The starting design, a 63-residue minibinder with three helices, sat mainly against the loops of its target, a putative beta-lactamase-inhibitor-like PepSY-like domain-containing protein from Bacteroidales.

Target sequence: MKNFMKIRNLFFNTLVCAALTACTGDSTSGLPSGAKSFLNKHFSDVEISNVESDDDSDVEVTLENSIRIRFDRRGTWEEINTKKNGMSESLKKLLPNQINNYVSKNYPGRVIRKVERKKYGYEVTLNKPDPVVLKFTKGGAHIPEDEFAQ

Starting design: QRRRRRDDEFDRLYEIFIRQYRQQHGLPPEDEEDEQLESAFADAQFARDFAQFMREYRRRRQQ

Structure prediction before any mutation:
């Protein structure tokens, strides 16, 4: 038995486990195929610590290195929380280059702590010391919000 | 959730903004992924137009 079996007992998402118990006990049980592909592509060397789903059919995966990814029903990533790990080169390729360039130019030494997919584009959160939240269009153009903060 | 409230406003208003943008530029209302919009999505002016739209909407809602 893998360690994630113990962790899954701590969460009330047993219905999904019960539906899959006849076939499996692996760490990717209950994940849409798109989420499995994503994890294999970007996190092939990291074990899954926990898988959680809610009534909205989103699936949240927590990895052993504390990274969390939320997928929609189709397995498309909606949110990637890297904590202090930052974005790998393969993860940076998920974003328009304009976003990566903006962050490196305007916030040198900071890392992307979280990225979230939005209808307008992307919301990006940078690490400490002061949290910075940036909004970008689908093409990666920065959406200025200075007047909203003022 | 806090993220949900903030996201709903920008996401909801983006759909209104993009419909108006298509109308103003003579673009068909059918698909957000047409080639003309993809070029606009990378343009700093498009991002500033959306930010201005959000500012004006929020100001009117305070009335």
């Amino acid at each position: 038995m893998k360690n994630f079996m113990k962790i899954r007992n701590l969460f009330f998402n047993t219905l999904v486990c019960a539906a899959l118990t006849a076939c499996t006990g692996d760490s990717t049980s209950g994940l849409p195929s798109g989420a499995k592909s994503f994890l294999n592509k970007h996190f092939s060397d990291v074990e899954i610590s926990n898988v959680e789903s809610d009534d909205d059919s989103d699936v949240e995966v927590t990895l052993e290195n504390s990274i969390r990814i939320r997928f929609d029903r189709r397995g498309t990533w909606e949110e990637i929380n890297t904590k202090k790990n930052g974005m790998s080169e393969s993860l940076k390729k998920l974003l328009p280059n304009q976003i990566n360039n903006y962050v490196s130019k305007n916030y040198p030494g900071r890392v992307i702590r979280k990225v979230e997919r939005k209808k307008y584009g992307y919301e990006v959160t940078l690490n400490k010391p002061d949290p910075v939240v940036l909004k970008f269009t689908k093409g990666g153009a920065h959406i200025p919000e200075d007047e909203f903060a003022q | 959730q806090r993220r949900r409230r903030r996201d709903d406003e920008f996401d909801r208003l983006y759909e209104i903004f993009i419909r108006q943008y298509r109308q103003q530029h003579g673009l068909p209302p059918e698909d957000e992924e047409d080639e003309q919009l993809e070029s606009a999505f990378a343009d700093a002016q498009f991002a500033r137009d959306f930010a201005q739209f959000m500012r004006e909407y929020r100001r009117r809602r305070q009335q």

Binder helix 1 lay along target Lys118, Lys119 and Tyr120, offering acidic side chains to the lysines and aromatic rings to the tyrosine. The backbone of helix 2 hydrogen-bonded to target Gln98 and Thr137, and helix 3 covered a largely nonpolar patch formed by target Ala141, Ile143, Pro144 and Phe148. All structures and outcomes described here were computed, and none was checked by experiment. Each variant was built on and compared with the template, the best design up to that point.

The first variant was R3T/A42N/F50L. Binder Arg3 had lain near the like-charged target Arg70, Ala42 had touched target Gln98 and Gly139, and Phe50 had rested on target Tyr120 and Ile143. This variant ranked lower. The binder shifted, Thr3 and Asn42 made no lasting contact, and Leu50 reached only Ile143. Losing the ring against Tyr120 or the backbone hydrogen bond to Gln98 may have outweighed any relief of charge repulsion.

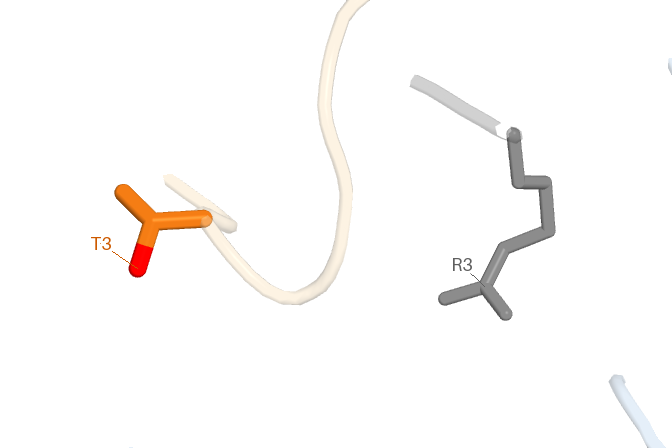
R3T, with the old binder overlaid on the new pose and no target residue in range; close-ups show old side chains in gray, new ones in orange and target residues in blue. Only one of the repeated predictions is pictured each time, with dashes for its possible hydrogen bonds; the discussion ignores those that don't recur across predictions.

F10L/Y14A/R48I replaced binder Phe10, which touched target Tyr120, Lys135 and Glu145; Tyr14, which touched target Lys119 and Tyr120; and Arg48, which lay on target Pro144. Predicted binding was far worse, and the binder could not be placed reliably. Removing both rings from beside Tyr120 was a plausible cause, although the substitutions were not separated.

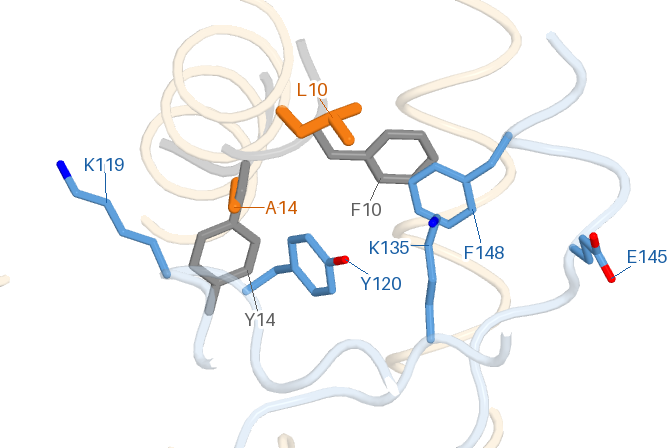
F10L and Y14A with target Lys119, Tyr120, Lys135, Glu145 and Phe148.

In D11A/R48I/R55M, the outgoing Asp11 had hydrogen-bonded to the backbone of target Lys119, while Arg48 and Arg55 had leaned on target Pro144 and Phe148, respectively. The variant ranked far lower. Ala11 still touched Lys119 but lacked the hydrogen bond, Ile48 only grazed Pro144, and Met55 stayed on Phe148. The missing polar anchor and looser fit at Pro144 could both have contributed.

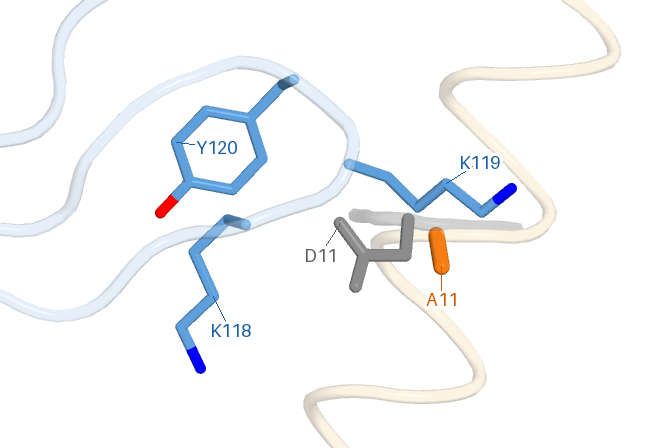
D11A with target Lys118, Lys119 and Tyr120.

R3M/Y14N/E32A changed binder Arg3 near target Arg70, Tyr14 on target Lys119 and Tyr120, and Glu32, a loop residue without a steady partner. It was predicted to bind worse. Met3 and Ala32 were unengaged, and Asn14 kept only Tyr120 in a shifted pose that also cost binder Asp11 its hydrogen bond. The broad tyrosine ring may have helped seat helix 1 against Lys119.

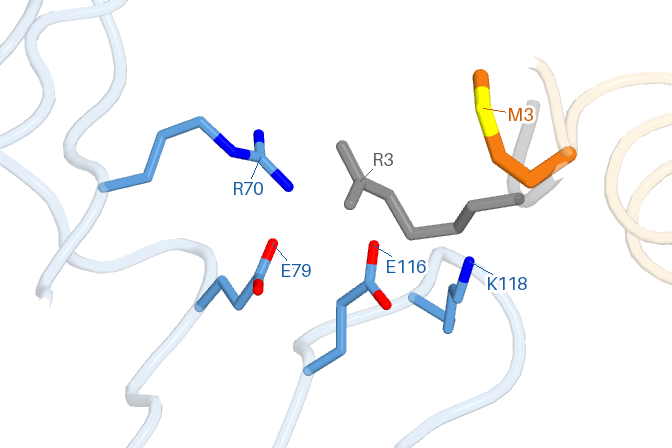
R3M with target Arg70, Glu79, Glu116 and Lys118.

Both substitutions in E38L/A42K fell in helix 2, where Glu38 had no lasting contact and Ala42 met target Gly139 and, through its backbone, Gln98. The variant ranked higher and became the template. Lys42 kept the alanine's contacts and Leu38 added none. As the binder shifted, its Arg6 left target Glu123 and its Arg55 left target Phe148. The contacts did not explain the gain.

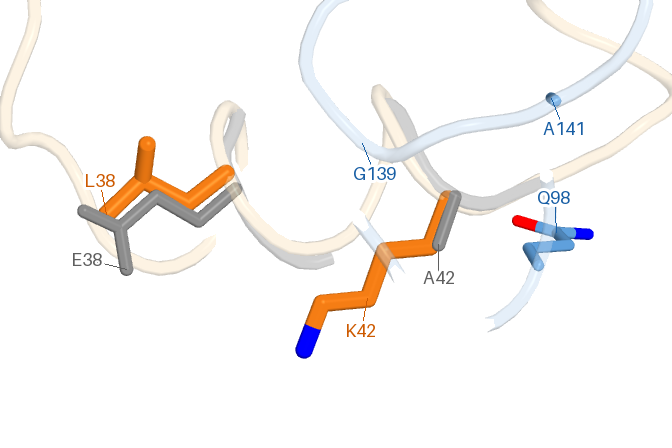
A42K and E38L with target Gln98, Gly139 and Ala141.

Q1S/D7K/F10R followed. In this template, Gln1 and Asp7 had no steady partners, and Phe10 lay against target Tyr120 and Lys135. Predicted binding was better, and this variant became the template, with E38L/A42K retained. In an adjusted pose, Ser1 and Lys7 stayed free, while Arg10 preserved the packing and formed a salt bridge with target Glu145. Arginine's long stem could stand in for the ring, and its charged tip probably gained more from Glu145 than it lost by approaching Lys135, though F10R was not tested alone.

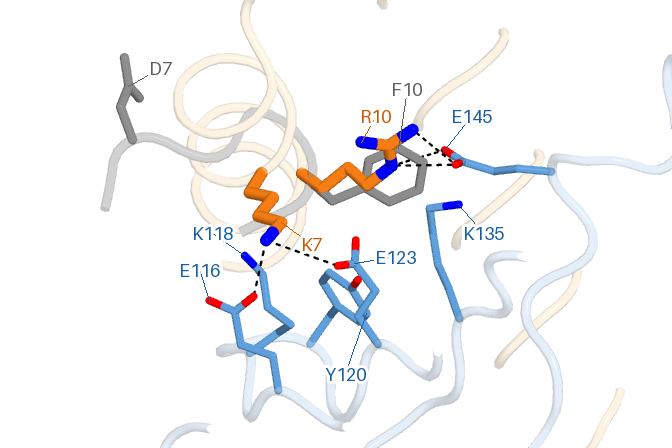
F10R and D7K with target Glu116, Lys118, Tyr120, Glu123, Lys135 and Glu145.

D34E/F41S/Q52R altered the unengaged Asp34 and Gln52 along with Phe41, which lay on target Lys138 and hydrogen-bonded through its backbone to target Thr137. It ranked lower. Ser41 kept that bond and added one to the backbone of target Gly139, binder Leu38 took over at Lys138, and Glu34 and Arg52 stayed free. However, the pose moved and binder Arg10 and Arg58 lost the salt bridges they had made with target Glu145, a possible source of the decline.

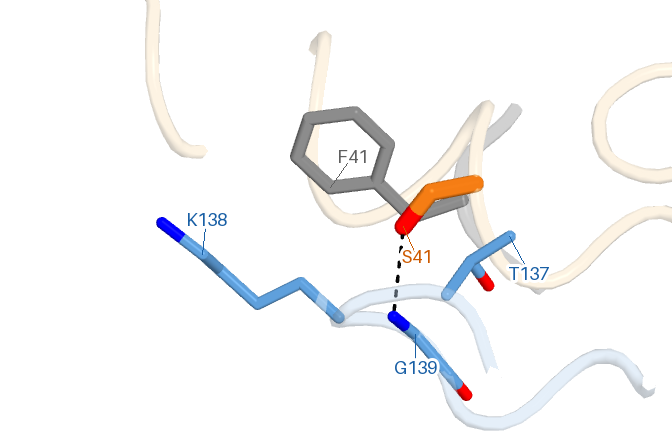
F41S with target Thr137, Lys138 and Gly139.

F50W/Q52R enlarged the binder ring that touched target Tyr120 and Ile143 and again replaced the free Gln52. The variant was predicted to bind worse. Trp50 kept both partners and Arg52 found none. The binder shifted, its Arg4 pairing with target Asp56 while its Arg10 lost target Lys135 and Glu145. Accommodating the bulkier indole may have displaced helix 1.

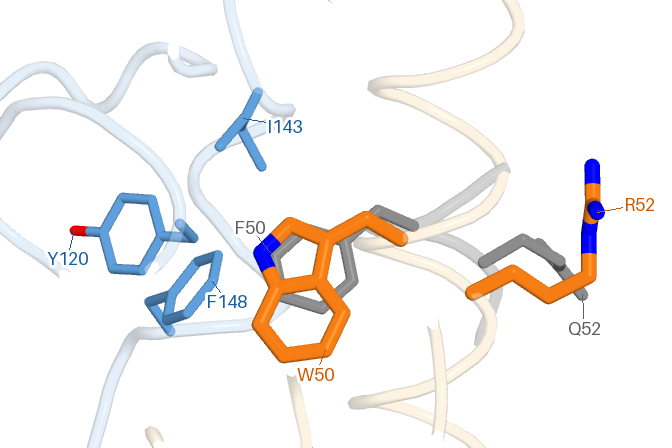
F50W and Q52R with target Tyr120, Ile143 and Phe148.

D34E/F50W combined the same replacement of Phe50, beside target Tyr120 and Ile143, with a lengthening of the unengaged Asp34. This pair ranked far lower and gave no dependable pose. Both tryptophan variants were thus consistent with limited room at position 50, but why this one fell further was unclear.

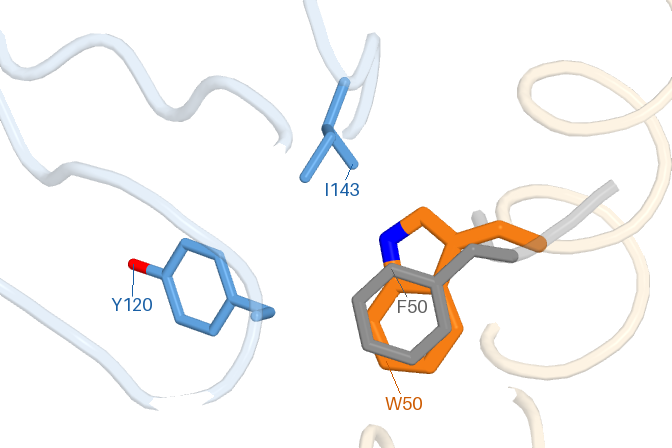
F50W, with the variant overlaid on the template's pose, beside target Tyr120 and Ile143.

In D11T/F41S/Q52R, the replaced Asp11 had touched target Lys118 and Lys119 and hydrogen-bonded to the backbone of Lys119 and Tyr120. Binder Phe41 had met target Thr137 and Lys138, and Gln52 had been free. The result ranked below the template. Thr11 retained only packing against Lys119, Ser41 and Leu38 settled as before, and Arg52 made no contact. Threonine, uncharged and shorter in reach, probably could not replace the carboxylate's hold on the backbone.

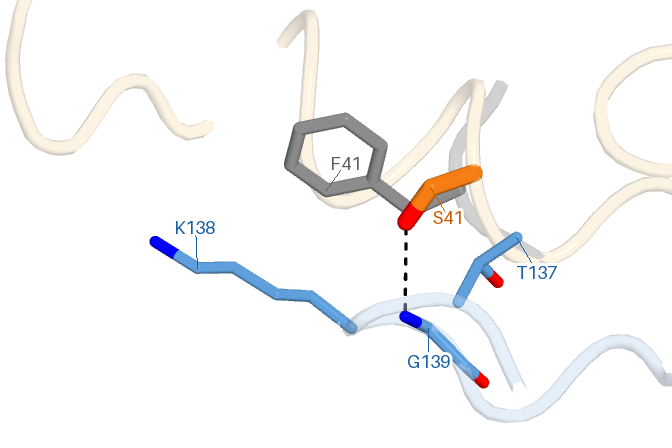
F41S beside target Thr137, Lys138 and Gly139.

D34E/M54Q changed the free loop residue Asp34 and Met54, which rested against target Glu145. Binding was predicted to be far worse, and no trustworthy placement emerged. A polar amide may have been a poor substitute for methionine's nonpolar chain. A cost from D34E, present in the earlier unplaceable tryptophan variant too, could not be excluded.

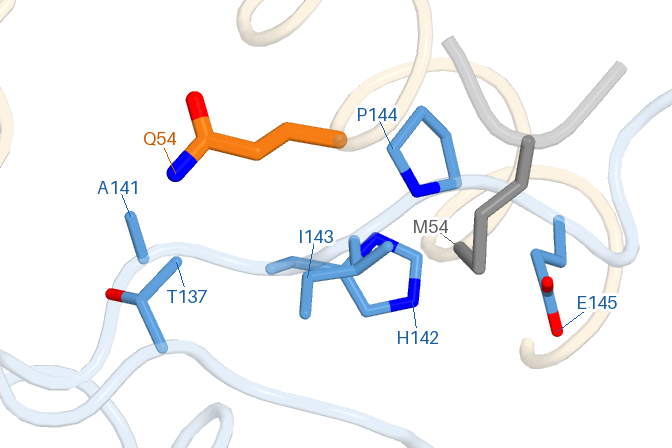
M54Q, with the variant overlaid on the template's pose, near target Thr137 and Ala141 through Glu145.

Q52R/R55A replaced the unengaged Gln52 and trimmed Arg55, which lay on target Phe148. The ranking was essentially unchanged, and the template was kept. Arg52 and Ala55 both touched Phe148, while binder Arg5 gained salt bridges to target Asp54 and Asp58 but approached target Arg70. The long side chain at position 55 appeared dispensable, at least with Arg52 nearby.

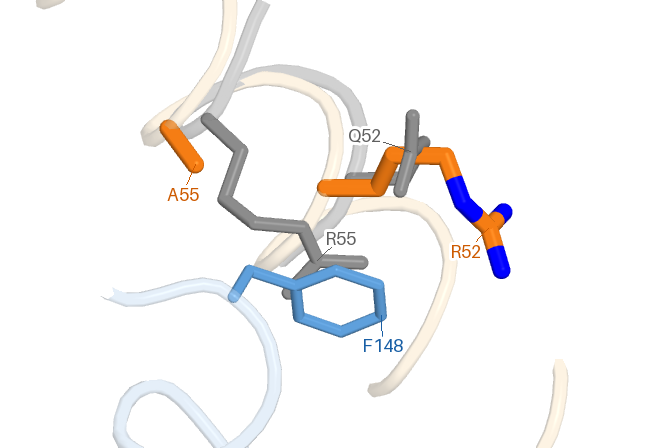
R55A and Q52R with target Phe148.

With Q52R/M54Q, the free Gln52 was exchanged together with Met54, the neighbor of target Glu145. This variant ranked lower. In a shifted pose, Arg52 had no partner, Gln54 only brushed target Ile143 and Asp146, and binder Arg58 switched from Glu145 to Asp146. Binder Arg10 also stopped packing against Glu145, suggesting that methionine helped organize the contacts around that glutamate.

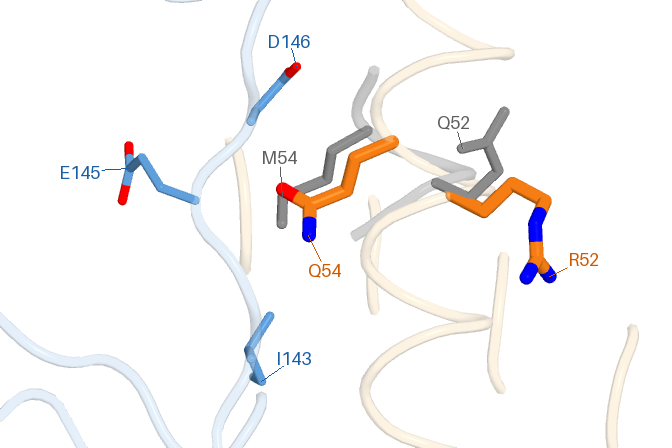
M54Q and Q52R with target Ile143, Glu145 and Asp146.

K7D/F41S/M54Q reverted the unengaged Lys7 and replaced Phe41, at target Thr137 and Lys138, and Met54, at target Glu145. It was predicted to bind worse. Asp7 paired with target Lys118 but lay near the acidic target Glu116 and Glu123, and Ser41 again bonded to target Gly139. Gln54 merely skimmed target Ile143, and Glu145 again lost its packing with binder Arg10 and its salt bridge with Arg58, pointing to M54Q as the likely liability.

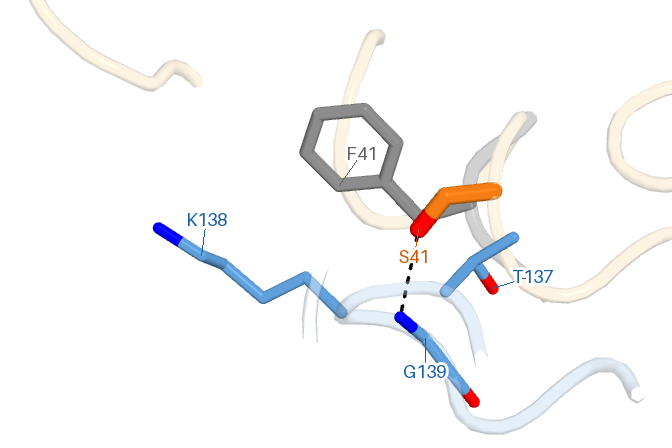
F41S against target Thr137, Lys138 and Gly139.

F41S/A44P replaced Phe41, at target Thr137 and Lys138, and Ala44, which scarcely reached target Ala141. The variant ranked about level with the template and was not carried forward. Pro44 remained marginal, Ser41 bonded to Thr137 and target Gly139, and binder Leu38 covered Lys138. These contacts apparently offset the lost ring, suggesting that the other F41S variants suffered from their accompanying substitutions.

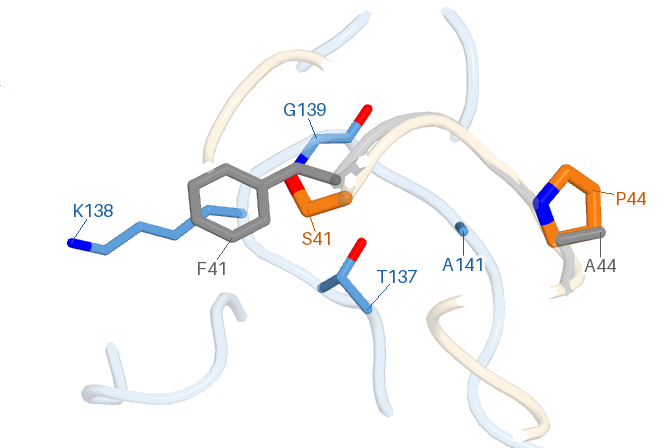
F41S and A44P with target Thr137, Lys138, Gly139 and Ala141.

F41S/Q52R/M54Q again changed Phe41 at target Thr137 and Lys138, the free Gln52, and Met54 at target Glu145. Predicted binding was worse. Ser41 and Leu38 repeated their arrangement, Arg52 stayed free, and Gln54 made only glancing contact with target Ile143. Binder Arg10 and Arg58 lost the same contacts with Glu145, strengthening the inference that glutamine was unsuited to position 54.

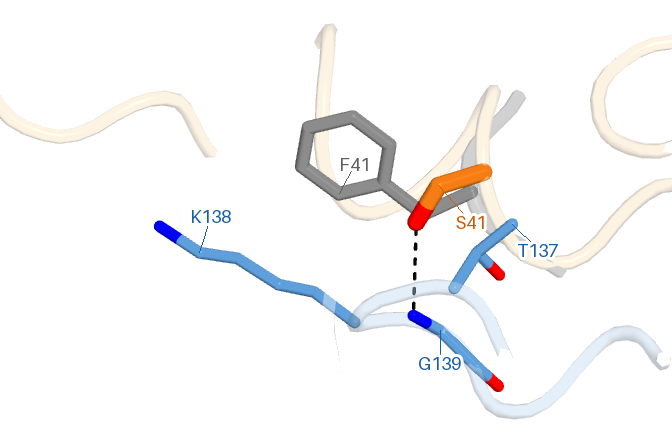
F41S alongside target Thr137, Lys138 and Gly139.

K7Y/A51L put larger side chains in place of the unengaged Lys7 and of Ala51, which sat against target Pro144. It ranked far below the template. Tyr7 found no partner, and Leu51 lay on target Ile143 instead. Helix 1 moved onto target Phe148 and Lys138, and helix 2 lost its backbone bonds to target Thr137 and Gln98. Leucine was probably too large for the close approach to Pro144.

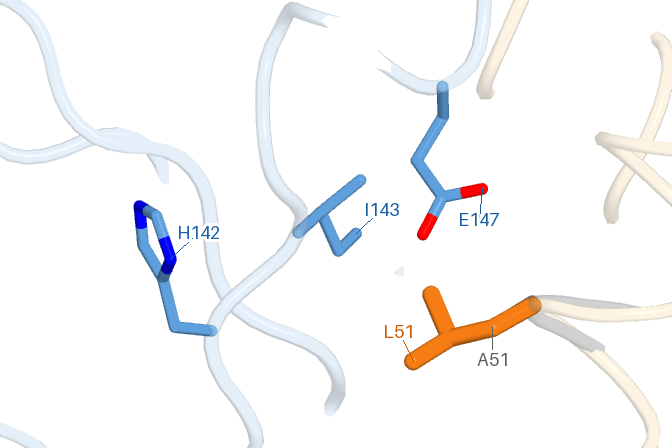
A51L, with the old binder overlaid on the new pose, near target His142, Ile143 and Glu147.

K7D/R10M replaced the free Lys7 and Arg10, which lay on target Tyr120 and Lys135 and paired with target Glu145. Predicted binding was about the same, so the template stood. Met10 packed against Tyr120, Lys135 and target Ile143, Asp7 paired with target Lys118, and binder Arg58 lost Glu145. The added nonpolar contact and new charge pair may have balanced the lost salt bridges.

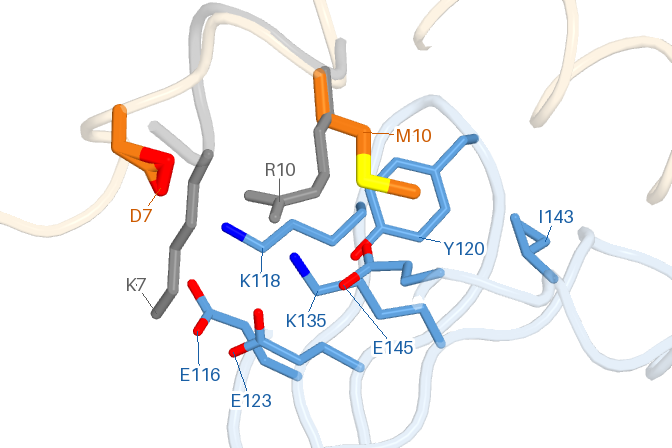
R10M and K7D with target Glu116, Lys118, Tyr120, Glu123, Lys135, Ile143 and Glu145.

The best design overall carried Q1S/D7K/F10R/E38L/A42K. It ranked far higher than the starting design, and its interface was predicted with confidence.

Final design: SRRRRRKDERDRLYEIFIRQYRQQHGLPPEDEEDEQLLSAFKDAQFARDFAQFMREYRRRRQQ

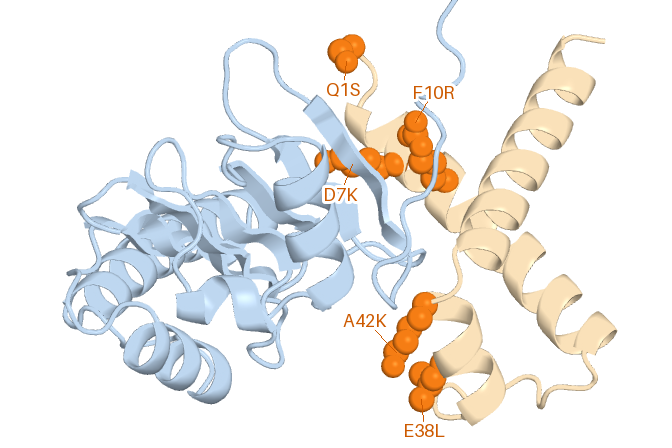
The final complex, with the target in pale blue, the binder in pale orange and side chains that differ from the start as orange spheres.

Taken together, the predictions favored a binder that held the target's Lys118–Tyr120 loop and its Thr137–Phe148 stretch at once, although each positional preference was inferred from combined substitutions. On helix 1, they favored Asp11 for bonding to the target backbone, an aromatic Tyr14 against target Lys119 and Tyr120, and an acidic Glu15, never varied, beside Lys119. Position 10 suited a long side chain on Tyr120, either arginine reaching target Glu145 or methionine accompanied by Asp7.

On helix 2, the favored poses kept backbone hydrogen bonds from positions 41 and 42 to target Thr137 and Gln98, with phenylalanine or serine acceptable at 41. On helix 3, the predictions favored Phe50 spanning target Tyr120 and Ile143, a small Ala51 against target Pro144, and a nonpolar Met54 beside target Glu145, which paired with binder Arg58. They disfavored variants that removed the carboxylate at 11 or the ring at 14, shrank or enlarged Phe50, added bulk at 51, or placed a polar amide at 54.